The target, the uncharacterized protein pXO2-32 of Bacillus anthracis: CGGSSVPYKKDDTYKDSKDNFITITAENEWRVKGSQNSEANYKVESTEYKGDSHSVVAISVKEKINGSDPLLVVNDYHYYILSPRENGFSLTPIGTSHPNSAQWKEFQEGFKGANDKEEFLKKEVANVNKQNIFKKTN

The starting nanobody: QVQLVESGGGLVQAGGSLRLSCAASGFTVSDYNNAWFRRAPGKEREFVAAIRKIGDSTFYTDSVKGRFTISRDHAKNTVSLQMNSLRPEDTAVYYCATLLNVLWGFYWGQGTRVTVSA

The site combines a target loop running from Asp69 to Val73, nearby Asp76 and His78, and a largely hydrophobic strand surface that includes Val32, Tyr42, Ile59 and Tyr80. All structures and binding effects described here are computed, not measured. Each round makes substitutions in the template, meaning the best nanobody so far, and numbering is sequential along each chain.

## Round 1: Arg52His/Leu103Ile/Trp104Gly

In CDR2, Arg52 rests against target Val73. In CDR3, Leu103 contacts target Val32, Tyr42, Ile59 and Tyr80, while Trp104 meets target Asn20, Asn132 and Phe134. The predicted effect is slightly positive, and this variant becomes the template.

His52 adds a hydrogen bond to the target's Pro70 backbone, Ile103 lies against target Trp30, Val32, Tyr42 and Phe134, and Gly104 gives up nearly all contact. No single substitution can be credited.

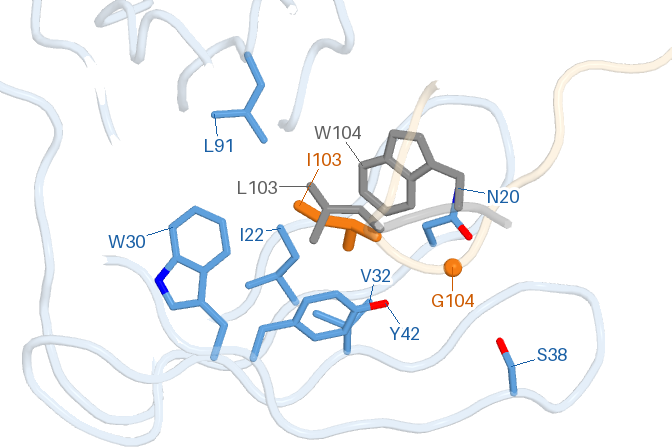
Leu103Ile/Trp104Gly near target Asn20, Trp30, Val32 and Tyr42, with old side chains gray, new ones orange and target residues blue. Only one of the repeated predictions is pictured each time, with dashes for its possible hydrogen bonds; the discussion ignores those that don't recur across predictions.

## Round 2: Lys53Arg

Lys53 in CDR2 forms a salt bridge with target Asp76 and touches His78, Thr96 and His98. Computed binding hardly moves, so the template stays. Arginine keeps the bridge and adds hydrogen bonds, which may only repay the cost of shedding water.

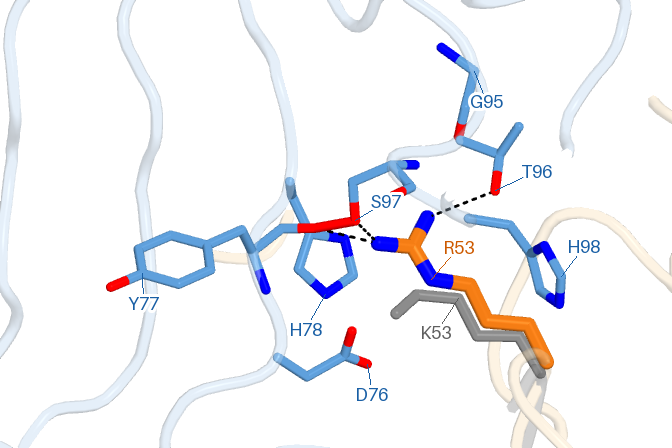
Lys53Arg beside target Asp76, His78 and Thr96.

## Round 3: Ile54Arg

Ile54 in CDR2 only grazes target Asp76 and His98. The predicted effect is neutral, and isoleucine is kept. Arg54 forms a salt bridge with Asp76, perhaps redundantly, since binder Lys53 already pairs with that charge.

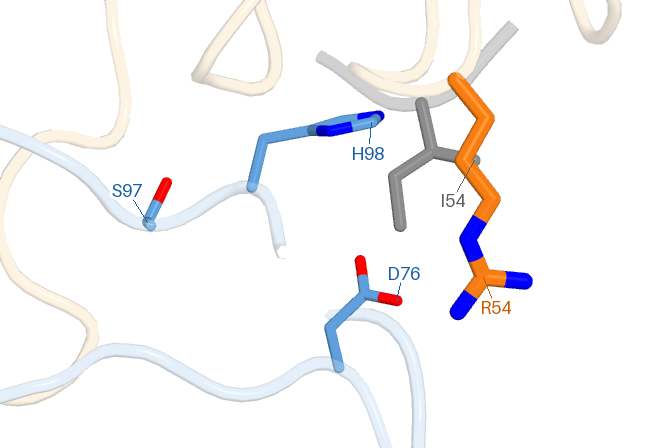
Ile54Arg with target Asp76, Ser97 and His98.

## Round 4: Asp31His/Ile54Thr/Gly104Asn

Asp31 in CDR1 hydrogen-bonds to target Thr96 and Ser101, Ile54 brushes target Asp76 and His98, and Gly104 just reaches target Asn20. The variant is expected to bind about as well as the template and is not adopted.

His31 bonds to the backbone of target Asn100 and Ser101, Asn104 bonds to target Asn20, and Thr54 remains marginal. The individual effects could be small or could cancel.

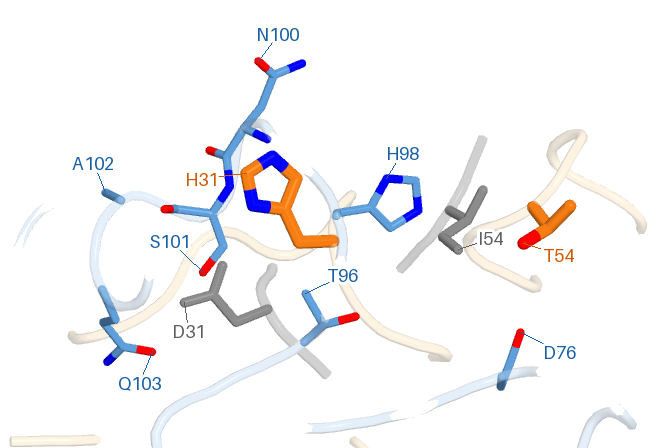
Asp31His/Ile54Thr near target Asp76, His98, Asn100 and Ser101.

## Round 5: Leu100Val

Leu100 in CDR3 bonds through its backbone to target Tyr80. Computed binding probably goes down, so leucine stays. Val100 makes only faint contact with target His78, and the nanobody shifts on the site. A shorter side chain may support CDR3 less well.

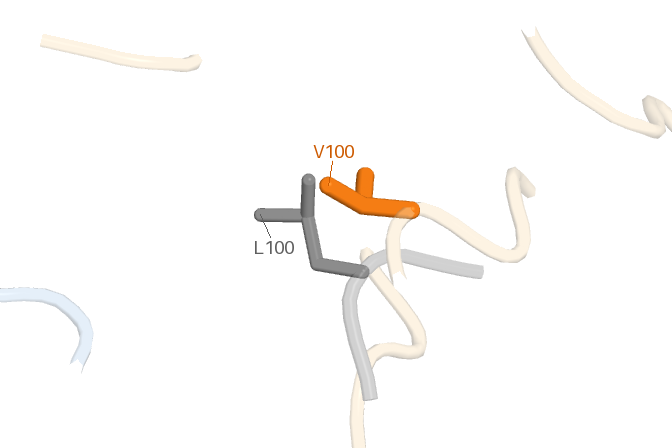
Leu100Val, with no target residue close enough to draw.

## Round 6: Leu99Lys

Leu99 in CDR3 sits against target Leu71 and Leu72. The substitution is predicted to strengthen binding and joins the template.

Lys99 still touches Leu71 and gains a salt bridge with target Asp69. Lysine likely suits this loop because its hydrocarbon stem preserves some packing while its charged tip reaches the acid.

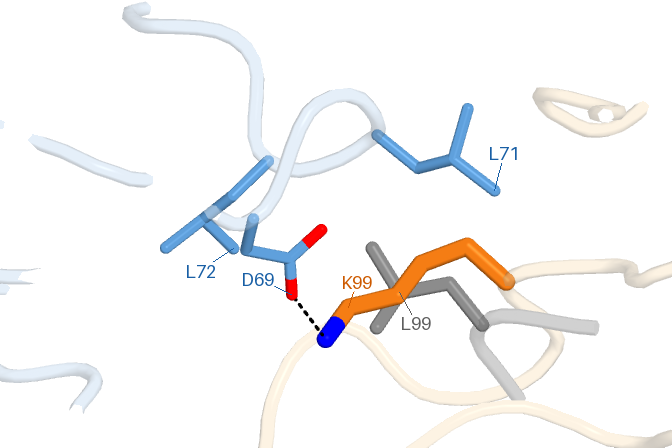
Leu99Lys beside target Asp69, Leu71 and Leu72.

## Round 7: Tyr32His/Asn33Trp/Gly104Leu

In CDR1, Tyr32 contacts target His78, Thr96 and Gln103, and Asn33 hydrogen-bonds to target Asp76 and the Leu71 backbone. Gly104 skims target Asn20 and Asp69. The predicted effect is strongly negative, and the template stands. No reliable binding arrangement emerges, so contacts cannot show which substitution is responsible.

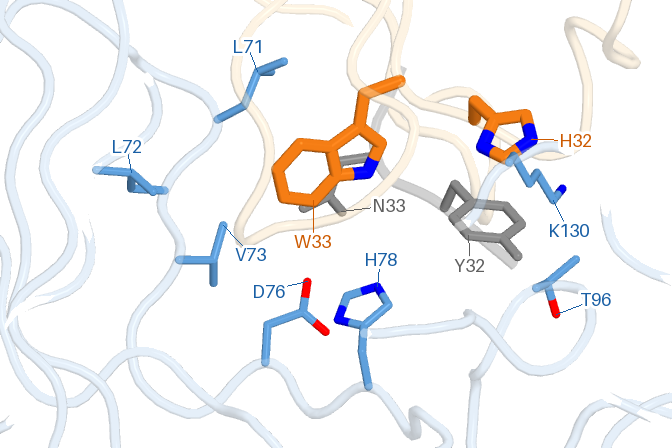
Tyr32His/Asn33Trp with target Leu71, Asp76, His78 and Thr96.

## Round 8: Lys53Arg

In the current template, Lys53 simply leans on target Asp76. Arginine again leaves computed binding about level and is set aside. It makes a salt bridge with Asp76 and bonds to target Tyr77, Thr96 and His98, showing that added polar contacts need not improve a prediction.

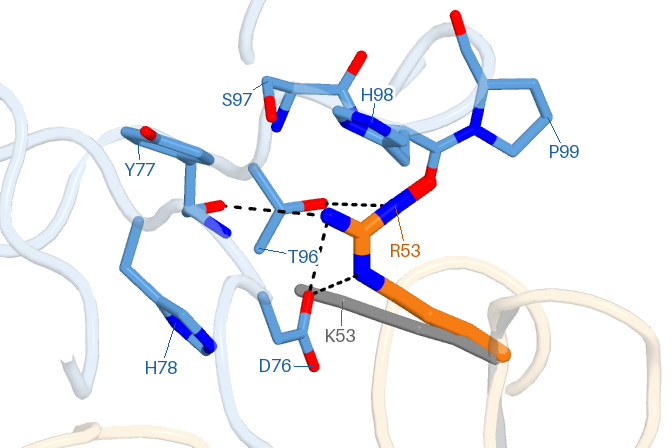
Lys53Arg among target Asp76, Tyr77, Thr96 and His98.

## Round 9: Ser30Leu

Ser30 in CDR1 scarcely reaches target His98. The predicted effect is negligible, and serine remains. Leu30 engages no further, suggesting that this position is too peripheral to matter much.

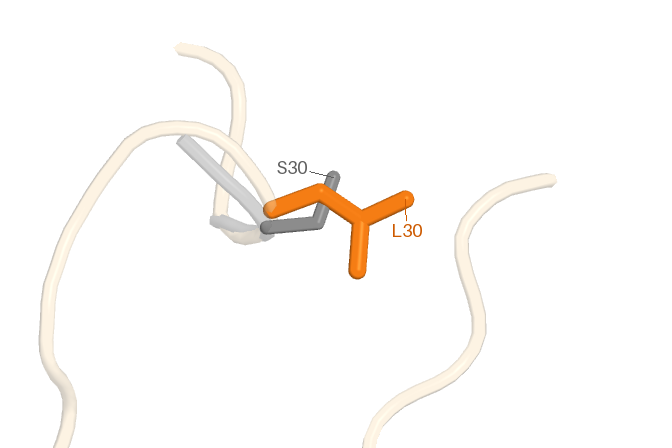
Ser30Leu, with no target residue near enough to show.

## Round 10: Ile103Gln

Ile103 lies against target Trp30, Val32, Tyr42 and Ile59. Computed binding is essentially unchanged, so the template keeps isoleucine. Gln103 touches target Tyr42, Ile59 and Leu91 and hydrogen-bonds to Tyr80, which may offset the hydrophobic contacts it gives up.

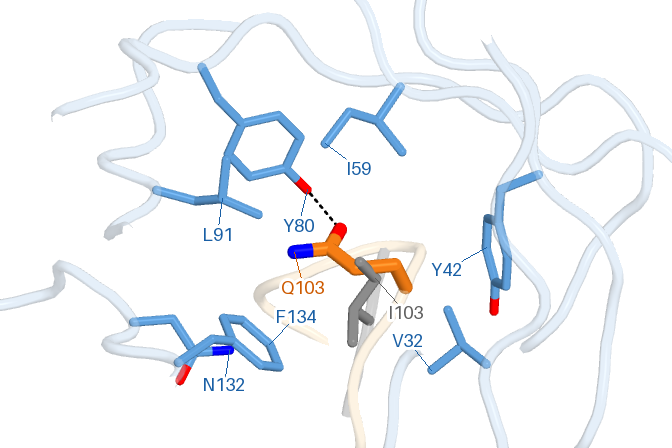
Ile103Gln among target Tyr42, Ile59, Tyr80 and Leu91.

## Round 11: His52Ile

His52 bonds to the target's Pro70 backbone and touches Val73. The variant is expected to be a weaker binder and is dropped. Ile52 retains the Val73 contact without the hydrogen bond, though the cost may instead lie in fitting a side chain that branches close to the backbone.

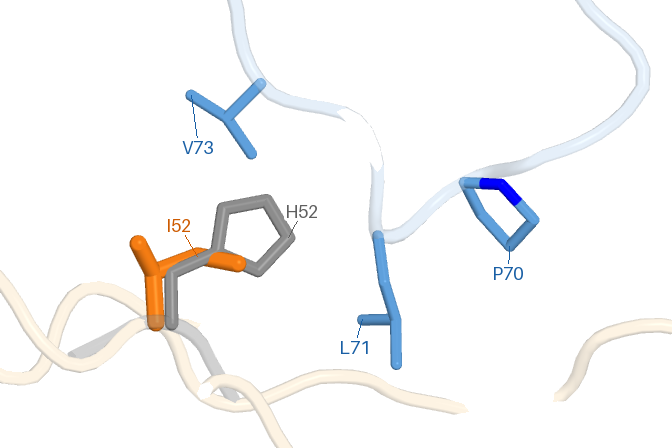
His52Ile beside target Pro70, Leu71 and Val73.

## Round 12: Asn33Trp

Asn33 nestles against target Leu71, bonding to its backbone and to Asp76. Computed binding goes down sharply, and asparagine stays.

Trp33 touches target Leu71 and Val73 and still bonds to Asp76, but the backbone bond disappears, as does the one from binder His52 to target Pro70. The large ring likely disrupts the close fit along this loop.

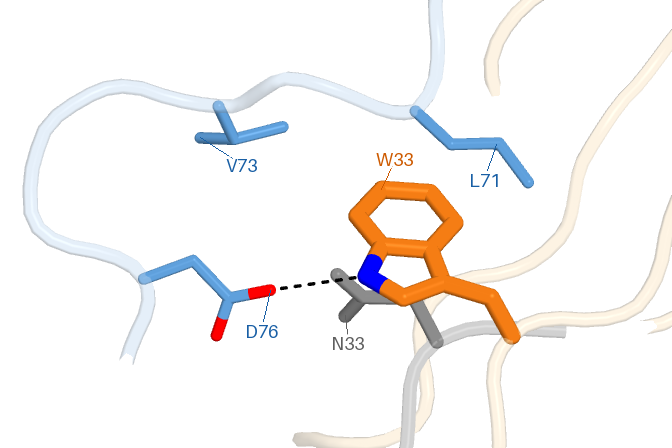
Asn33Trp with target Leu71, Val73 and Asp76.

## Round 13: His52Leu

This round returns to His52, the partner of target Pro70 and Val73. The predicted effect is neutral, and histidine is retained. Like isoleucine, Leu52 keeps the Val73 contact and loses the hydrogen bond, so shape seems a better explanation for round 11 than the missing bond alone.

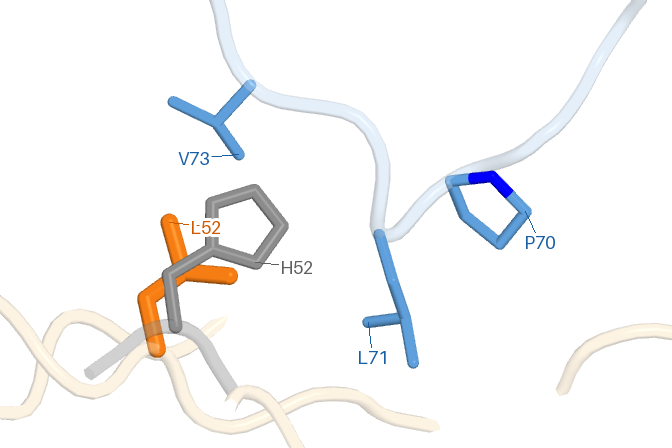
His52Leu beside target Pro70, Leu71 and Val73.

## Round 14: Ala97Tyr

Ala97, at the base of CDR3, lightly touches target Leu71. The substitution is predicted to weaken binding and is discarded. Tyr97 reaches target Gln36 and Leu71, but binder Tyr32 and Val102 lose contact with target His78. The added bulk may displace its neighbors.

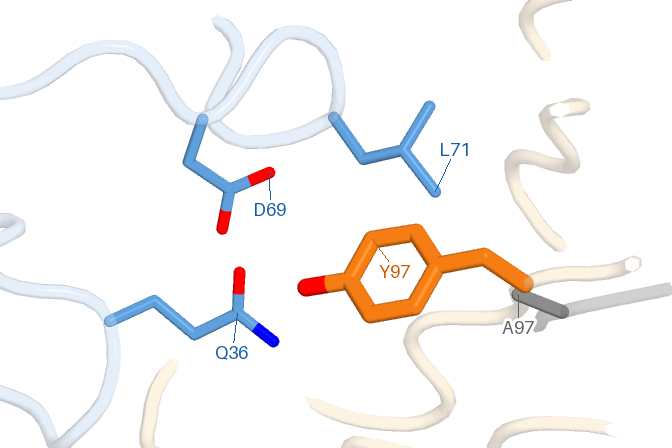
Ala97Tyr near target Gln36, Asp69 and Leu71.

## Round 15: Lys53Trp

Lys53 rests on target Asp76. The predicted effect is probably negative, so lysine stays. Trp53 hydrogen-bonds to Asp76 and spreads over target Tyr77, Thr96 and His98. Since arginine is tolerated here, losing the positive charge beside an acid is a plausible cause.

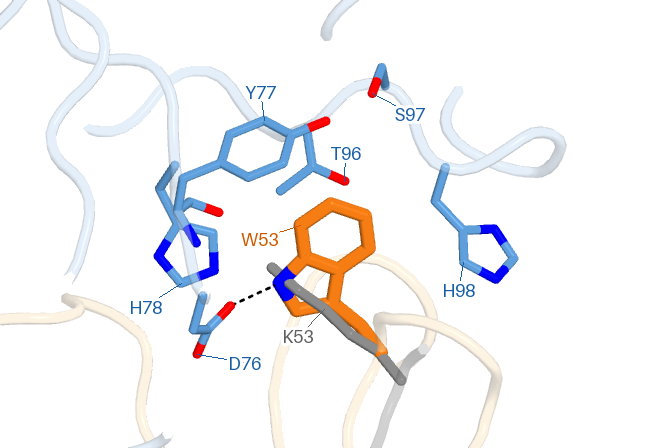
Lys53Trp among target Asp76, Tyr77, Thr96 and His98.

## Round 16: Val102Gln

Val102 in CDR3 contacts target Tyr42, Ile59, His78 and Tyr80, and its backbone bonds to the tyrosines. Computed binding goes up, and the variant becomes the template.

Gln102 keeps those bonds and the His78 contact, and adds hydrogen bonds to target Tyr80 and the backbone of Ile59 and Asp76. Its longer, amide-tipped side chain appears to satisfy polar groups that valine cannot.

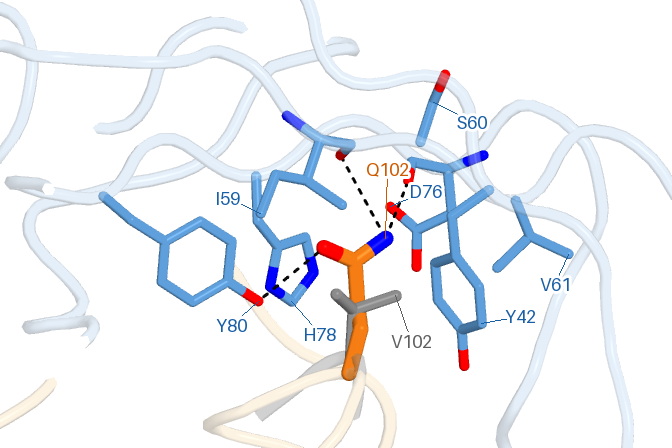
Val102Gln among target Tyr42, Ile59, Asp76, His78 and Tyr80.

## Round 17: Leu100Ser

Leu100 now has only glancing contact with target His78, Tyr80 and Pro93. The serine variant is expected to be a much weaker binder and is not kept.

Ser100 makes no persistent contact with the target, but so small a loss does not explain the drop. Together with the valine result, it suggests that leucine helps hold CDR3 in shape.

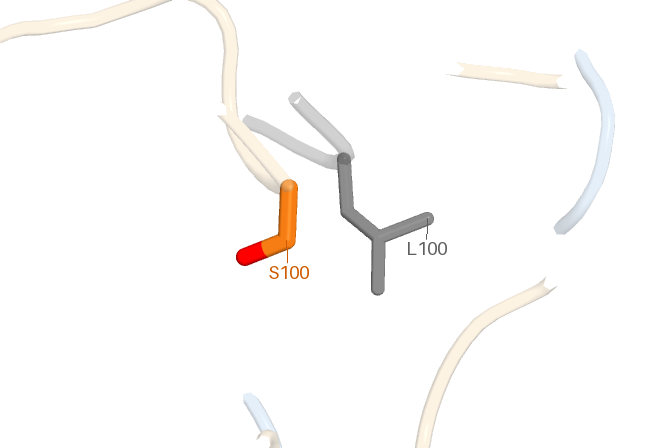
Leu100Ser, with no target residue within drawing range.

## Round 18: Asn33Phe

Asn33 holds its hydrogen bonds to target Asp76 and the Leu71 backbone. Phenylalanine is predicted to weaken binding greatly, and the template is unchanged. The variant cannot be placed on the target with confidence. As with tryptophan, an aromatic ring is probably too bulky to replace the small amide.

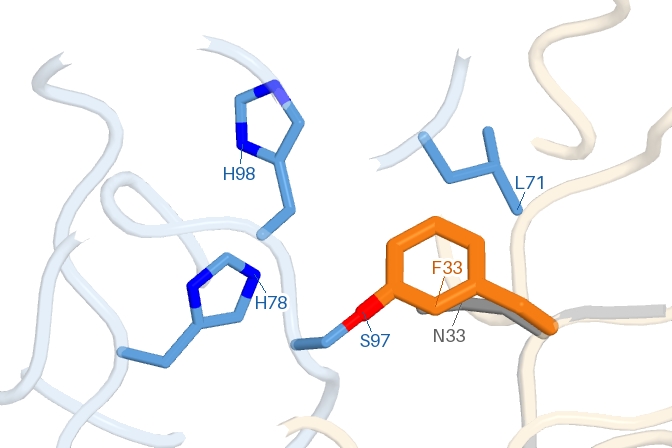
Asn33Phe, with the old binder laid onto the new pose, near target Leu71, His78, Ser97 and His98.

## Round 19: Ile103Trp

Ile103 contacts target Trp30, Val32, Tyr42 and Phe134. The predicted effect is negative, so isoleucine remains.

Trp103 keeps these partners and adds target Asn20, Ser35, Ile59 and Leu91, yet binder Lys53 loses its salt bridge with target Asp76. Making room for the ring may strain the fit elsewhere.

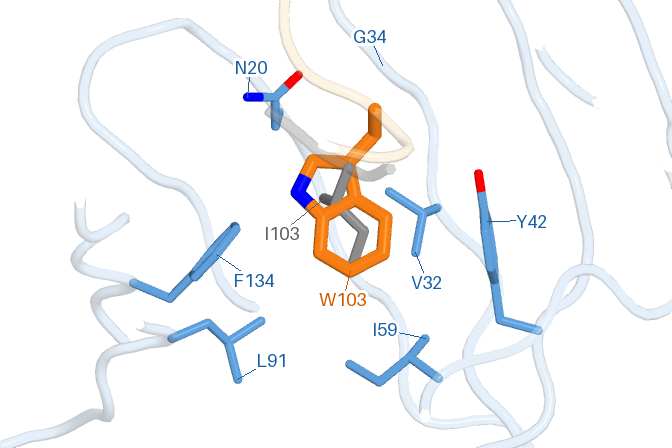
Ile103Trp among target Val32, Tyr42, Ile59 and Phe134.

## The resulting design

The best design overall: QVQLVESGGGLVQAGGSLRLSCAASGFTVSDYNNAWFRRAPGKEREFVAAIHKIGDSTFYTDSVKGRFTISRDHAKNTVSLQMNSLRPEDTAVYYCATKLNQIGGFYWGQGTRVTVSA

It carries Arg52His/Leu99Lys/Val102Gln/Leu103Ile/Trp104Gly and is expected to be a much stronger binder than the starting nanobody, although confidence in its modelled interface is moderate.

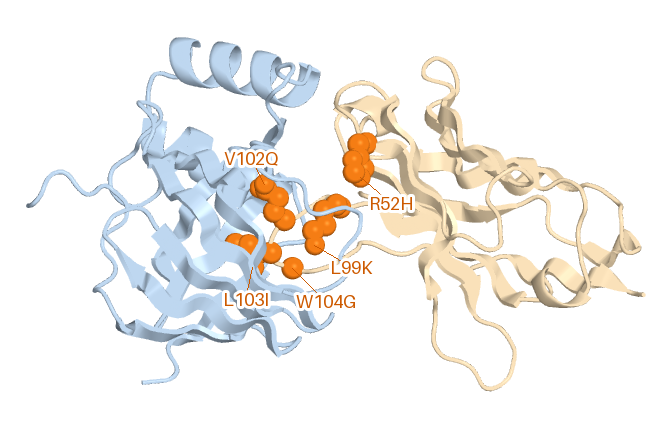
The final complex, with the target pale blue, the binder pale orange and side chains that differ from the start as orange spheres.

## What the predictions favor

The clearest predicted gains come from matching the target's polar groups with CDR3: a lysine at binder position 99 for target Asp69, and a glutamine at 102 for target Tyr80 and the nearby backbone. Binder position 103 favors a medium-sized side chain on the hydrophobic strands, with isoleucine and glutamine faring alike. Position 100 favors leucine despite its sparse contacts.

Along the target's Pro70 to Asp76 stretch, the predictions favor a small, hydrogen-bonding asparagine at binder position 33, histidine or leucine at 52, and probably a positive charge at 53. Binder positions 30 and 54 appear tolerant but offer no gain with the residues tried.

The substitutions to avoid in the binder are aromatic rings at 33 and serine at 100 above all, followed by isoleucine at 52, tyrosine at 97, tryptophan at 103, and probably tryptophan at 53 and valine at 100. In these models, a well-placed charge or amide does more for binding than added bulk.